Side-chain changes in a minibinder against a cupin barrel protein

The surface that the binder covers is formed by a helix near the target's C-terminus, a short acidic stretch nearer its N-terminus, and neighbouring loops. The target is a Cupin 2 conserved barrel domain-containing protein from the Terrabacteria group, and the binder is a 90-residue helical minibinder. However plausible they seem, all structures and binding effects described here are computed, not measured.

Target sequence: MKLYEQHLFDGIGYQKLFHYNAWRVAILNYIDELDCDNITHFQAHLNTDEAFVLLEGEAIIFFLNEDQSIEAVSLQKNVVLNVKKGVYHNHTLSKDAKLLIIENEDTCDENSPHYELSLEQRAFIIKHKVG

Starting binder sequence: GPHTAAQIAETYEKNAILLSQMIIALPQAKERHPKAVAEYKRTGSPEAKKDAKLQKRRIKDMKFFIGVVAEHMLELEAEYERAKAREAAQ

Here is the predicted structure of the unmutated complex.
Amino acid sequence: MKLYEQHLFDGIGYQKLFHYNAWRVAILNYIDELDCDNITHFQAHLNTDEAFVLLEGEAIIFFLNEDQSIEAVSLQKNVVLNVKKGVYHNHTLSKDAKLLIIENEDTCDENSPHYELSLEQRAFIIKHKVG
Amino acid sequence: GPHTAAQIAETYEKNAILLSQMIIALPQAKERHPKAVAEYKRTGSPEAKKDAKLQKRRIKDMKFFIGVVAEHMLELEAEYERAKAREAAQ
């Protein structure tokens, strides 16, 4: 076993880098699905919190409130934002954005239900273009 | 880098569909809202109360966001023309 490993990801979208026991570390870069115009749903992770750190560029995380209004939070560079398990959210990224993500290694589509946005919710998202 | 003209056209079409859907849904919500209010006044149904609140909010939001989406589509038209010009210069 080596003493350490190094990971770099400059590709498109999400890439798991490694995991240890229950948690994994990933990088999320821009992909067209993360453009405001292309967001049609939010997702909730039933088995994990999800920590985000903005490393480069700009990003907004959207949260679904209990009254179905949407809260938009601009990420601050190098600040850890922890999304609580079961909270419906999505994010939009500038084309140069890079996010560090930590969450449970077993996170997958089967344990991450979708919430389909209403027409007016989609329109709200569209006005939050970054970059 | 900048989006291609084809990508912008696809995004424009998605926004045109969204705009059309809101234009259709707005009068439906305006019809549904007073019915939900009347049902709540008649029965006290918590479901009717929630529906009345939802329809009232939807009416307000759709009125505002129809304008927002229409303005966004004008911006996409300008972006499309710029993309066409870039691609023609290649």

At the start, the binder's first helix hydrogen-bonds to target Asp37 and Asn38 and rests against Leu119, Arg122 and Ala123. Its second helix runs past target Glu120, Ala123, Phe124 and Ile126, and its N-terminal loop reaches target Lys95. Each trial changes the binder and is compared with the parent sequence, the best design up to that point.

Our calculations indicate that M62R disfavors complex formation. Binder Met62, in the second helix, only grazes target Glu120. Although arginine could in principle pair with that acid, the variant has no reliable placement on the target.

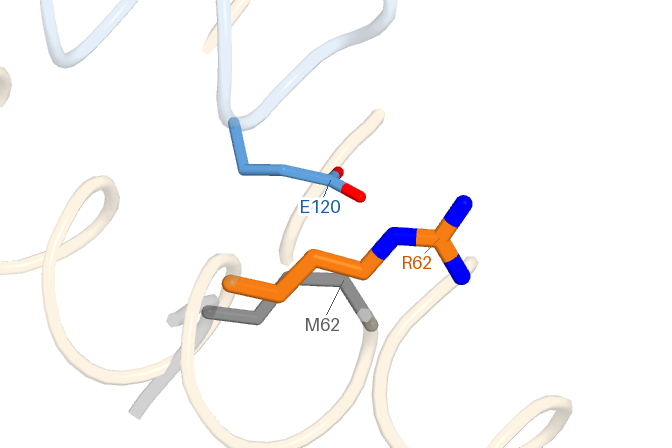
M62R overlaid on the parent's pose near target Glu120, with the old side chain gray, the new one orange and target residues blue. These views use one predicted model apiece and draw its polar contacts as dashes; a bond that most other predictions lack is treated as absent in the text.

If L18W is applied, binding is predicted to go down. Binder Leu18, in the first helix, nestles against target Leu119, Arg122 and Ala123. No convincing complex emerges with tryptophan, which may be too bulky here.

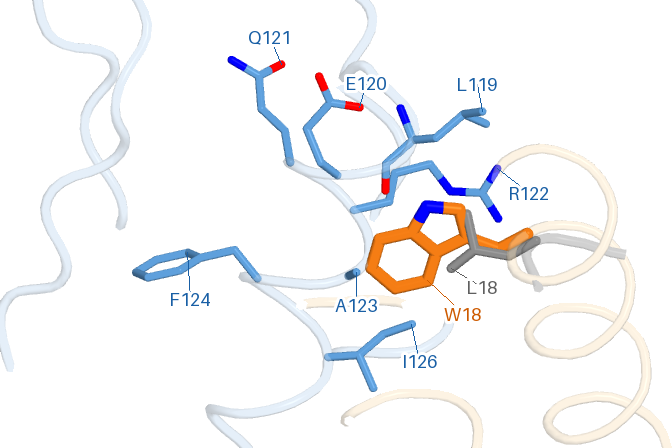
L18W overlaid on the parent's pose, with target residues including Leu119, Arg122 and Ala123.

With H72F, the binder is expected to hold the target more loosely. Binder His72, in the second helix, hydrogen-bonds to target Asp37 and lies against Ile126. Phenylalanine keeps a ring but cannot make that bond, which may explain why its placement is uncertain.

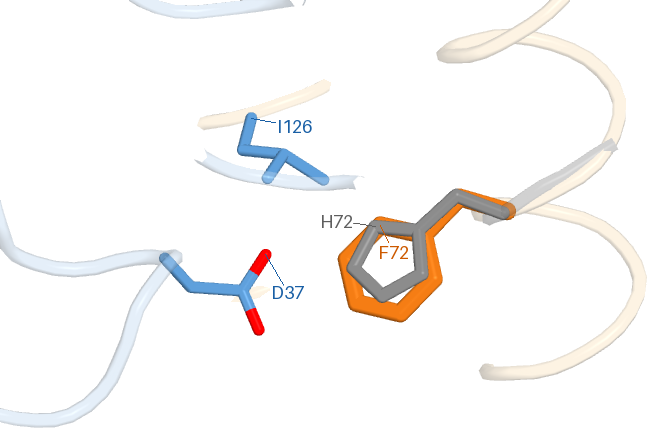
H72F overlaid on the parent's pose beside target Asp37 and Ile126.

The calculations indicate that H72R favors complex formation. Arginine keeps the contact with target Ile126 and replaces the hydrogen bond to Asp37 with a salt bridge. That pairing apparently outweighs the nearby positive charge of target Lys129, and H72R enters the parent sequence.

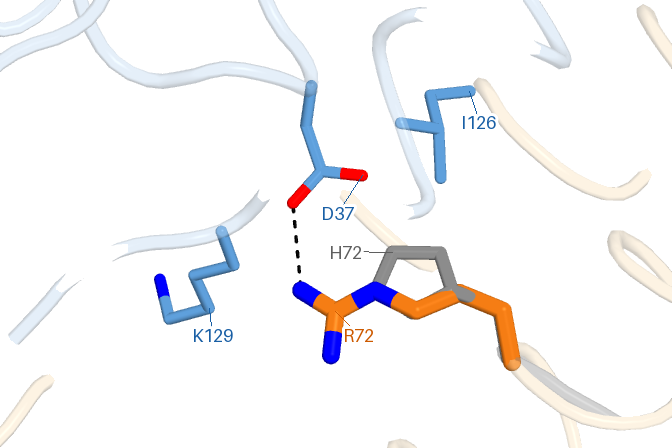
H72R with target Asp37, Ile126 and Lys129.

If H3K+M62L is applied, predicted binding rises sharply. In the binder's N-terminal loop, Lys3 touches target Lys95 as histidine did and adds a salt bridge to Asp35. Binder Leu62 rests on target Glu120, as methionine does in the parent. This trial alone cannot divide the credit, and both changes are carried forward.

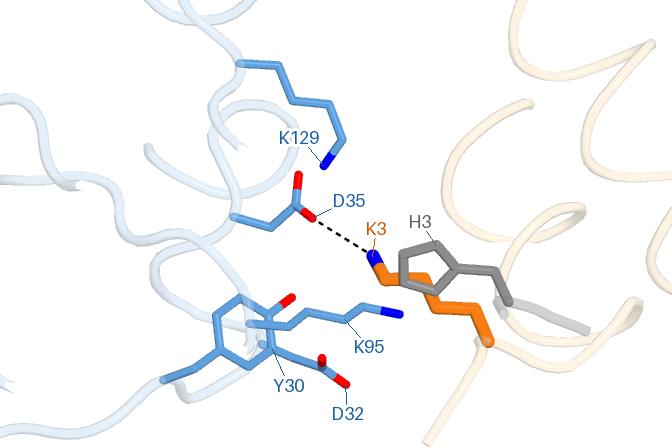
H3K with target residues including Asp32, Asp35 and Lys95.

Once Q21E is introduced, the binder is expected to bind about as before. Glutamine and glutamate at this first-helix position both lie against target Leu119, and the new charge finds no partner. The parent keeps Gln21.

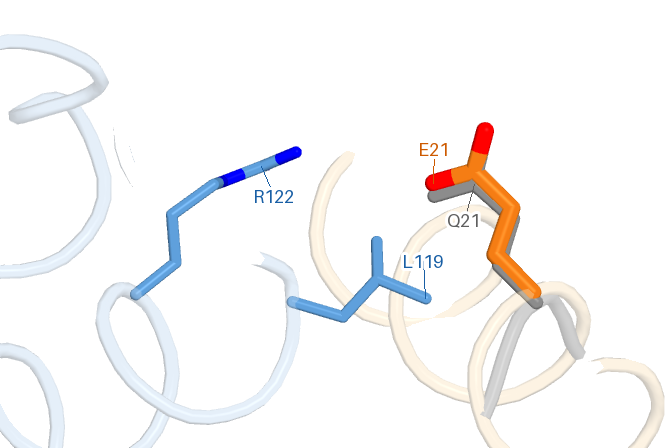
Q21E with target Leu119 and Arg122.

Our calculations indicate that the reversion K3H disfavors the complex. Histidine still touches target Lys95 but gives up the salt bridge to Asp35. This isolates a contribution from binder Lys3, which stays. The loss is smaller than the earlier joint gain, suggesting that binder Leu62 also helps.

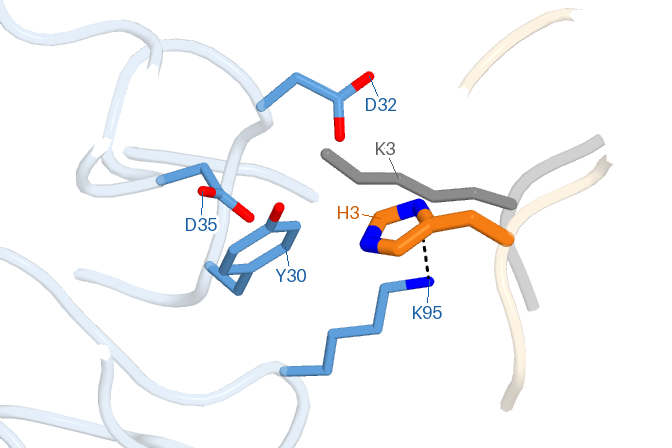
K3H with target Tyr30, Asp32, Asp35 and Lys95.

If L18A is applied, predicted binding falls steeply. The parent's leucine covers target Leu119 and Arg122, whereas the alanine variant cannot be placed with confidence. Since tryptophan also fares poorly, the site seems to need a hydrophobic side chain of intermediate size.

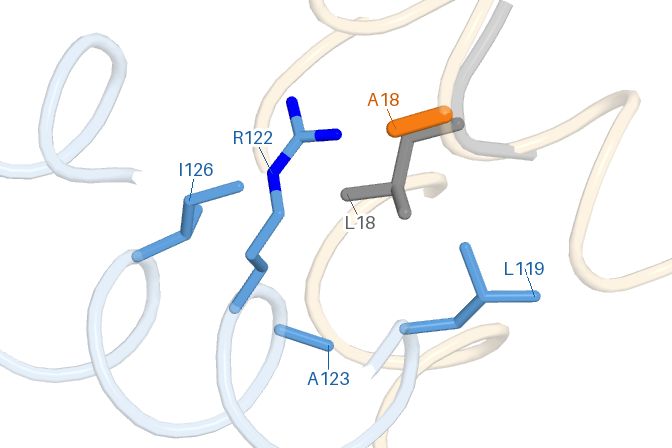
L18A overlaid on the parent's pose beside target Leu119, Arg122, Ala123 and Ile126.

With R57I+R58K, the modelled binder holds the target far more loosely. In its second helix, Arg57 hydrogen-bonds to the backbone of target Asp67, and Arg58 forms a salt bridge with target Glu120. No dependable arrangement remains after the changes. Isoleucine's side chain cannot donate a hydrogen bond and lysine has less reach than arginine, so either could be responsible.

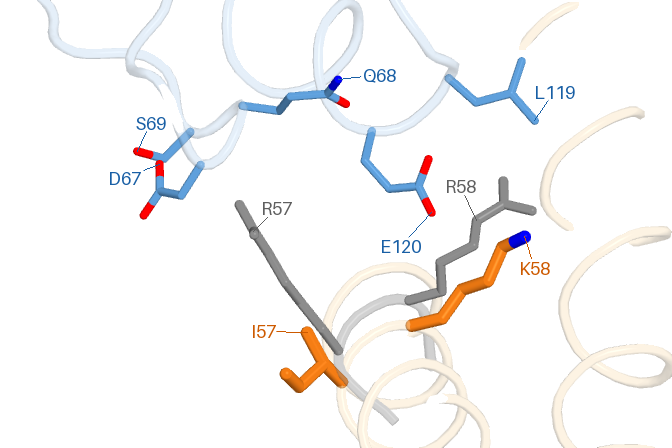
R57I+R58K with target residues including Asp67, Ser69 and Glu120.

The calculations indicate that R58E+F64I strongly disfavors complex formation. An acid replaces the arginine paired with target Glu120, while binder Phe64 only brushes target Lys127 to begin with. Charge repulsion is a plausible cause, but the variant's placement is unresolved and neither change is tested alone.

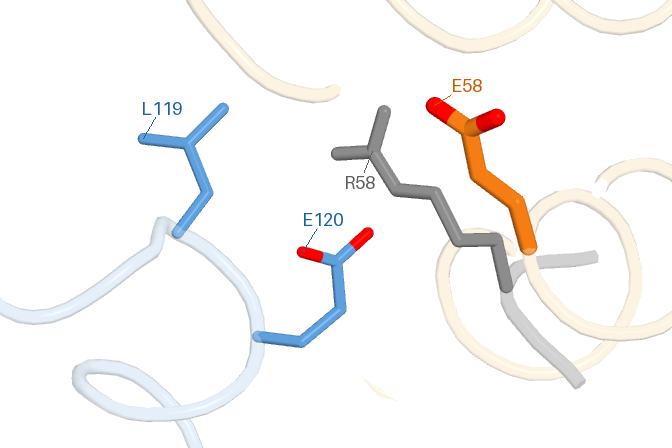
R58E with target Leu119 and Glu120.

If K30I is applied, binding is predicted to stay roughly flat. Neither side chain at this first-helix position makes lasting contact with the target, and the parent keeps its lysine.

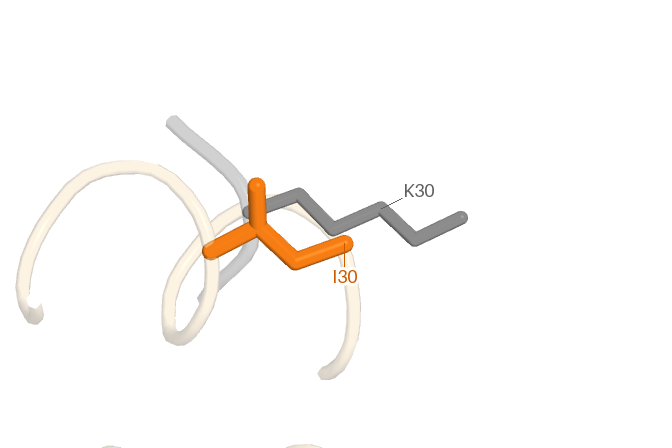
K30I, with no target residue near enough to be drawn.

Once R57Y+F64D is introduced, the binder is expected to bind much more weakly. The variant has no trustworthy position on the target. Losing the arginine that bonds to the backbone of target Asp67 could matter, as could placing aspartate, a poor helix former, in the binder's second helix.

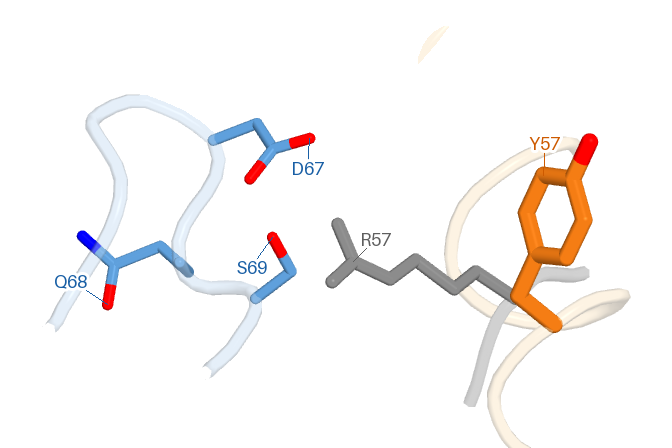
R57Y with target Asp67, Gln68 and Ser69.

Our calculations indicate that K14L strongly disfavors the complex. Binder Lys14, in the first helix, hydrogen-bonds to target Asn38, whereas leucine merely skims Asp37, Asn38 and Arg122. This polar patch probably needs a hydrogen-bonding partner.

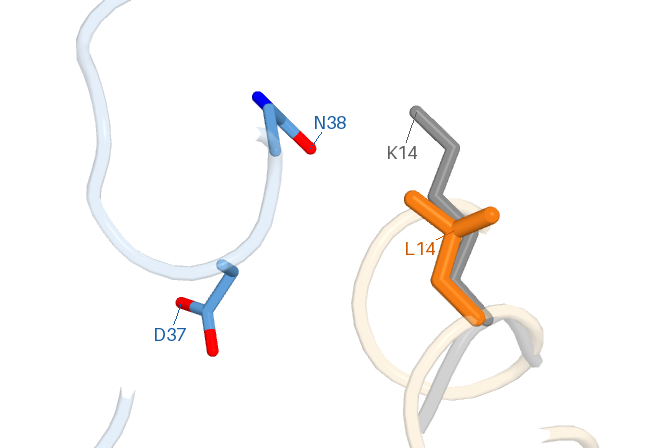
K14L with target Asp37 and Asn38.

If K14R+F65S is applied, predicted binding goes down. Binder Arg14 preserves the hydrogen bond to target Asn38. In the second helix, binder Phe65 lies across target Glu120, Ala123 and Phe124, while serine scarcely reaches the first two. Either change could account for the loss.

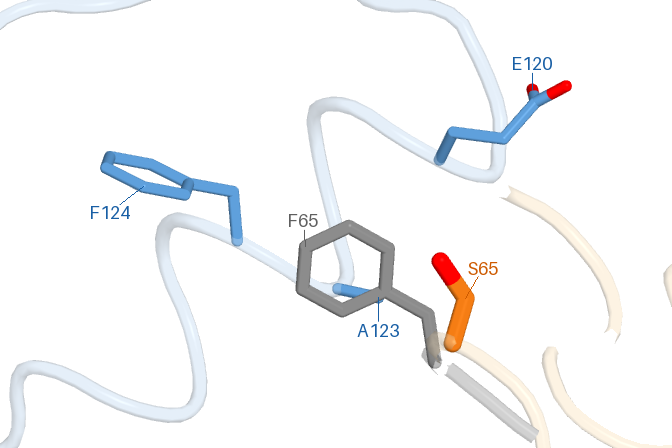
F65S with target Glu120, Ala123 and Phe124.

With F65A, the binder is expected to hold the target about as before. Alanine retains contact with target Glu120 but not Ala123 or Phe124, so the ring seems to add little overall. Its removal is therefore unlikely to explain the preceding trial by itself. The parent sequence is unchanged.

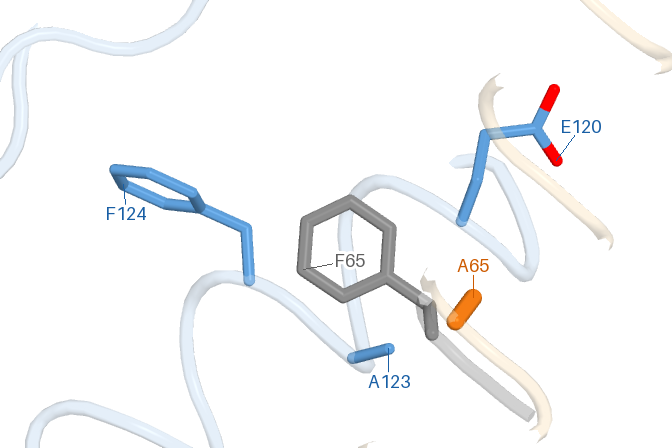
F65A with target Glu120, Ala123 and Phe124.

The calculations indicate that F65G favors complex formation. Glycine gives up the ring's contacts, leaving only a faint touch on target Ala123. Binder Phe64 now settles against target Lys127, but it also does so with the neutral Q21E, K30I and F65A, so the contacts do not explain the gain. F65G joins the parent sequence.

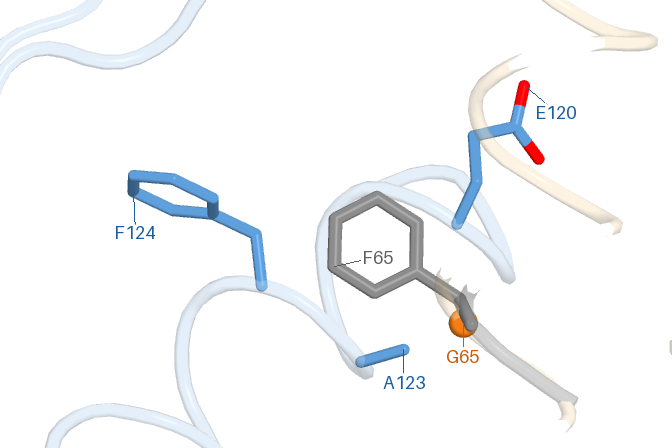
F65G with target Glu120, Ala123 and Phe124.

If R72I is applied, predicted binding drops sharply. Binder Arg72 pairs with target Asp37 and lies along Ile126 and Lys129, and with isoleucine no clear binding arrangement is found. As with phenylalanine, a nonpolar side chain seems unable to satisfy the aspartate.

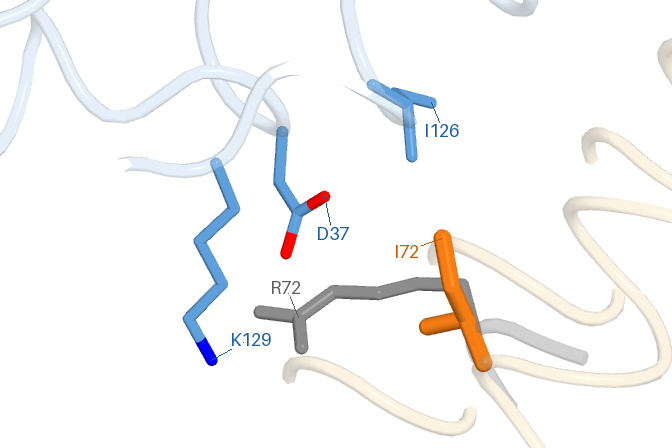
R72I with target Asp37, Ile126 and Lys129.

Once L62Y is introduced, the modelled binder binds far more loosely. Tyrosine contacts target Glu120 as leucine does, but binder Arg58 no longer packs against that glutamate. The larger ring may crowd the arginine.

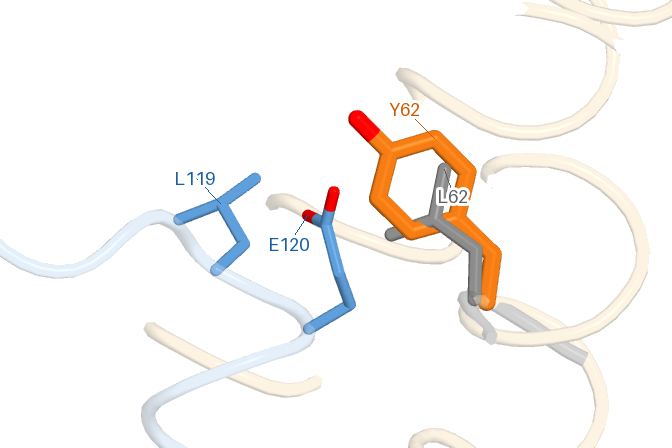
L62Y with target Leu119 and Glu120.

Our calculations indicate that R72E strongly disfavors complex formation. Glutamate loses the salt bridge to target Asp37, which probably repels it, and makes no stable contact. The binder shifts, its Gly1 and Lys3 releasing target Lys95 and its Met22 leaving target Ala123.

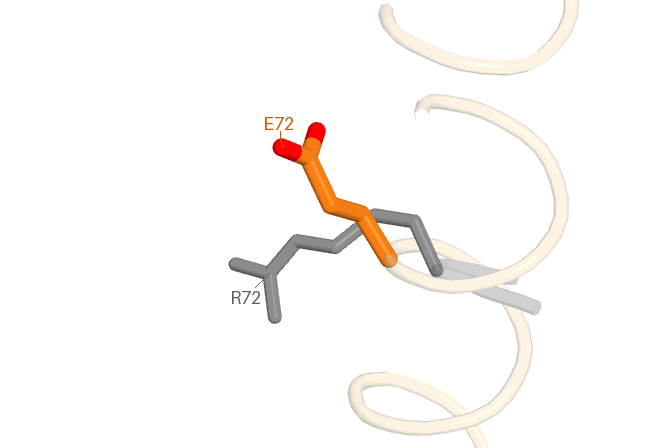
R72E with the parent overlaid on the new pose, and no target residue near enough to be drawn.

The best design overall carries H3K+M62L+F65G+H72R. It is predicted to bind far better than the starting design, with a confidently modelled interface.

Final binder sequence: GPKTAAQIAETYEKNAILLSQMIIALPQAKERHPKAVAEYKRTGSPEAKKDAKLQKRRIKDLKFGIGVVAERMLELEAEYERAKAREAAQ

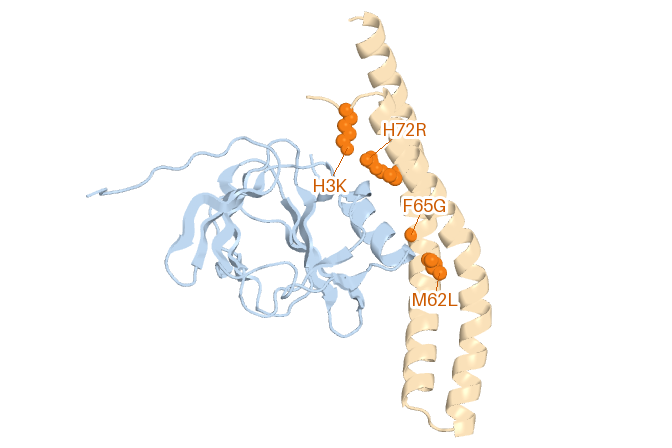
The whole final complex, with the target pale blue, the binder pale orange and side chains that differ from the start as orange spheres.

The predictions favor a binder that meets the target's acids with positive side chains: Lys3 for target Asp35, Arg72 for target Asp37 and, on the evidence of paired changes only, Arg58 for target Glu120. They also favor a hydrogen-bond donor at binder position 14 for target Asn38, and possibly at 57 for the backbone of target Asp67. Medium-sized aliphatic side chains suit the target's C-terminal helix, with binder Leu18 against target Leu119 and Arg122, and binder Leu62 against target Glu120. Binder position 65 needs no ring and fares best as glycine, while 21 and 30 tolerate the changes tried. The binder residues to avoid are nonpolar or acidic ones at 72, leucine at 14, very small or very large ones at 18, tyrosine or arginine at 62, and probably an acid at 58.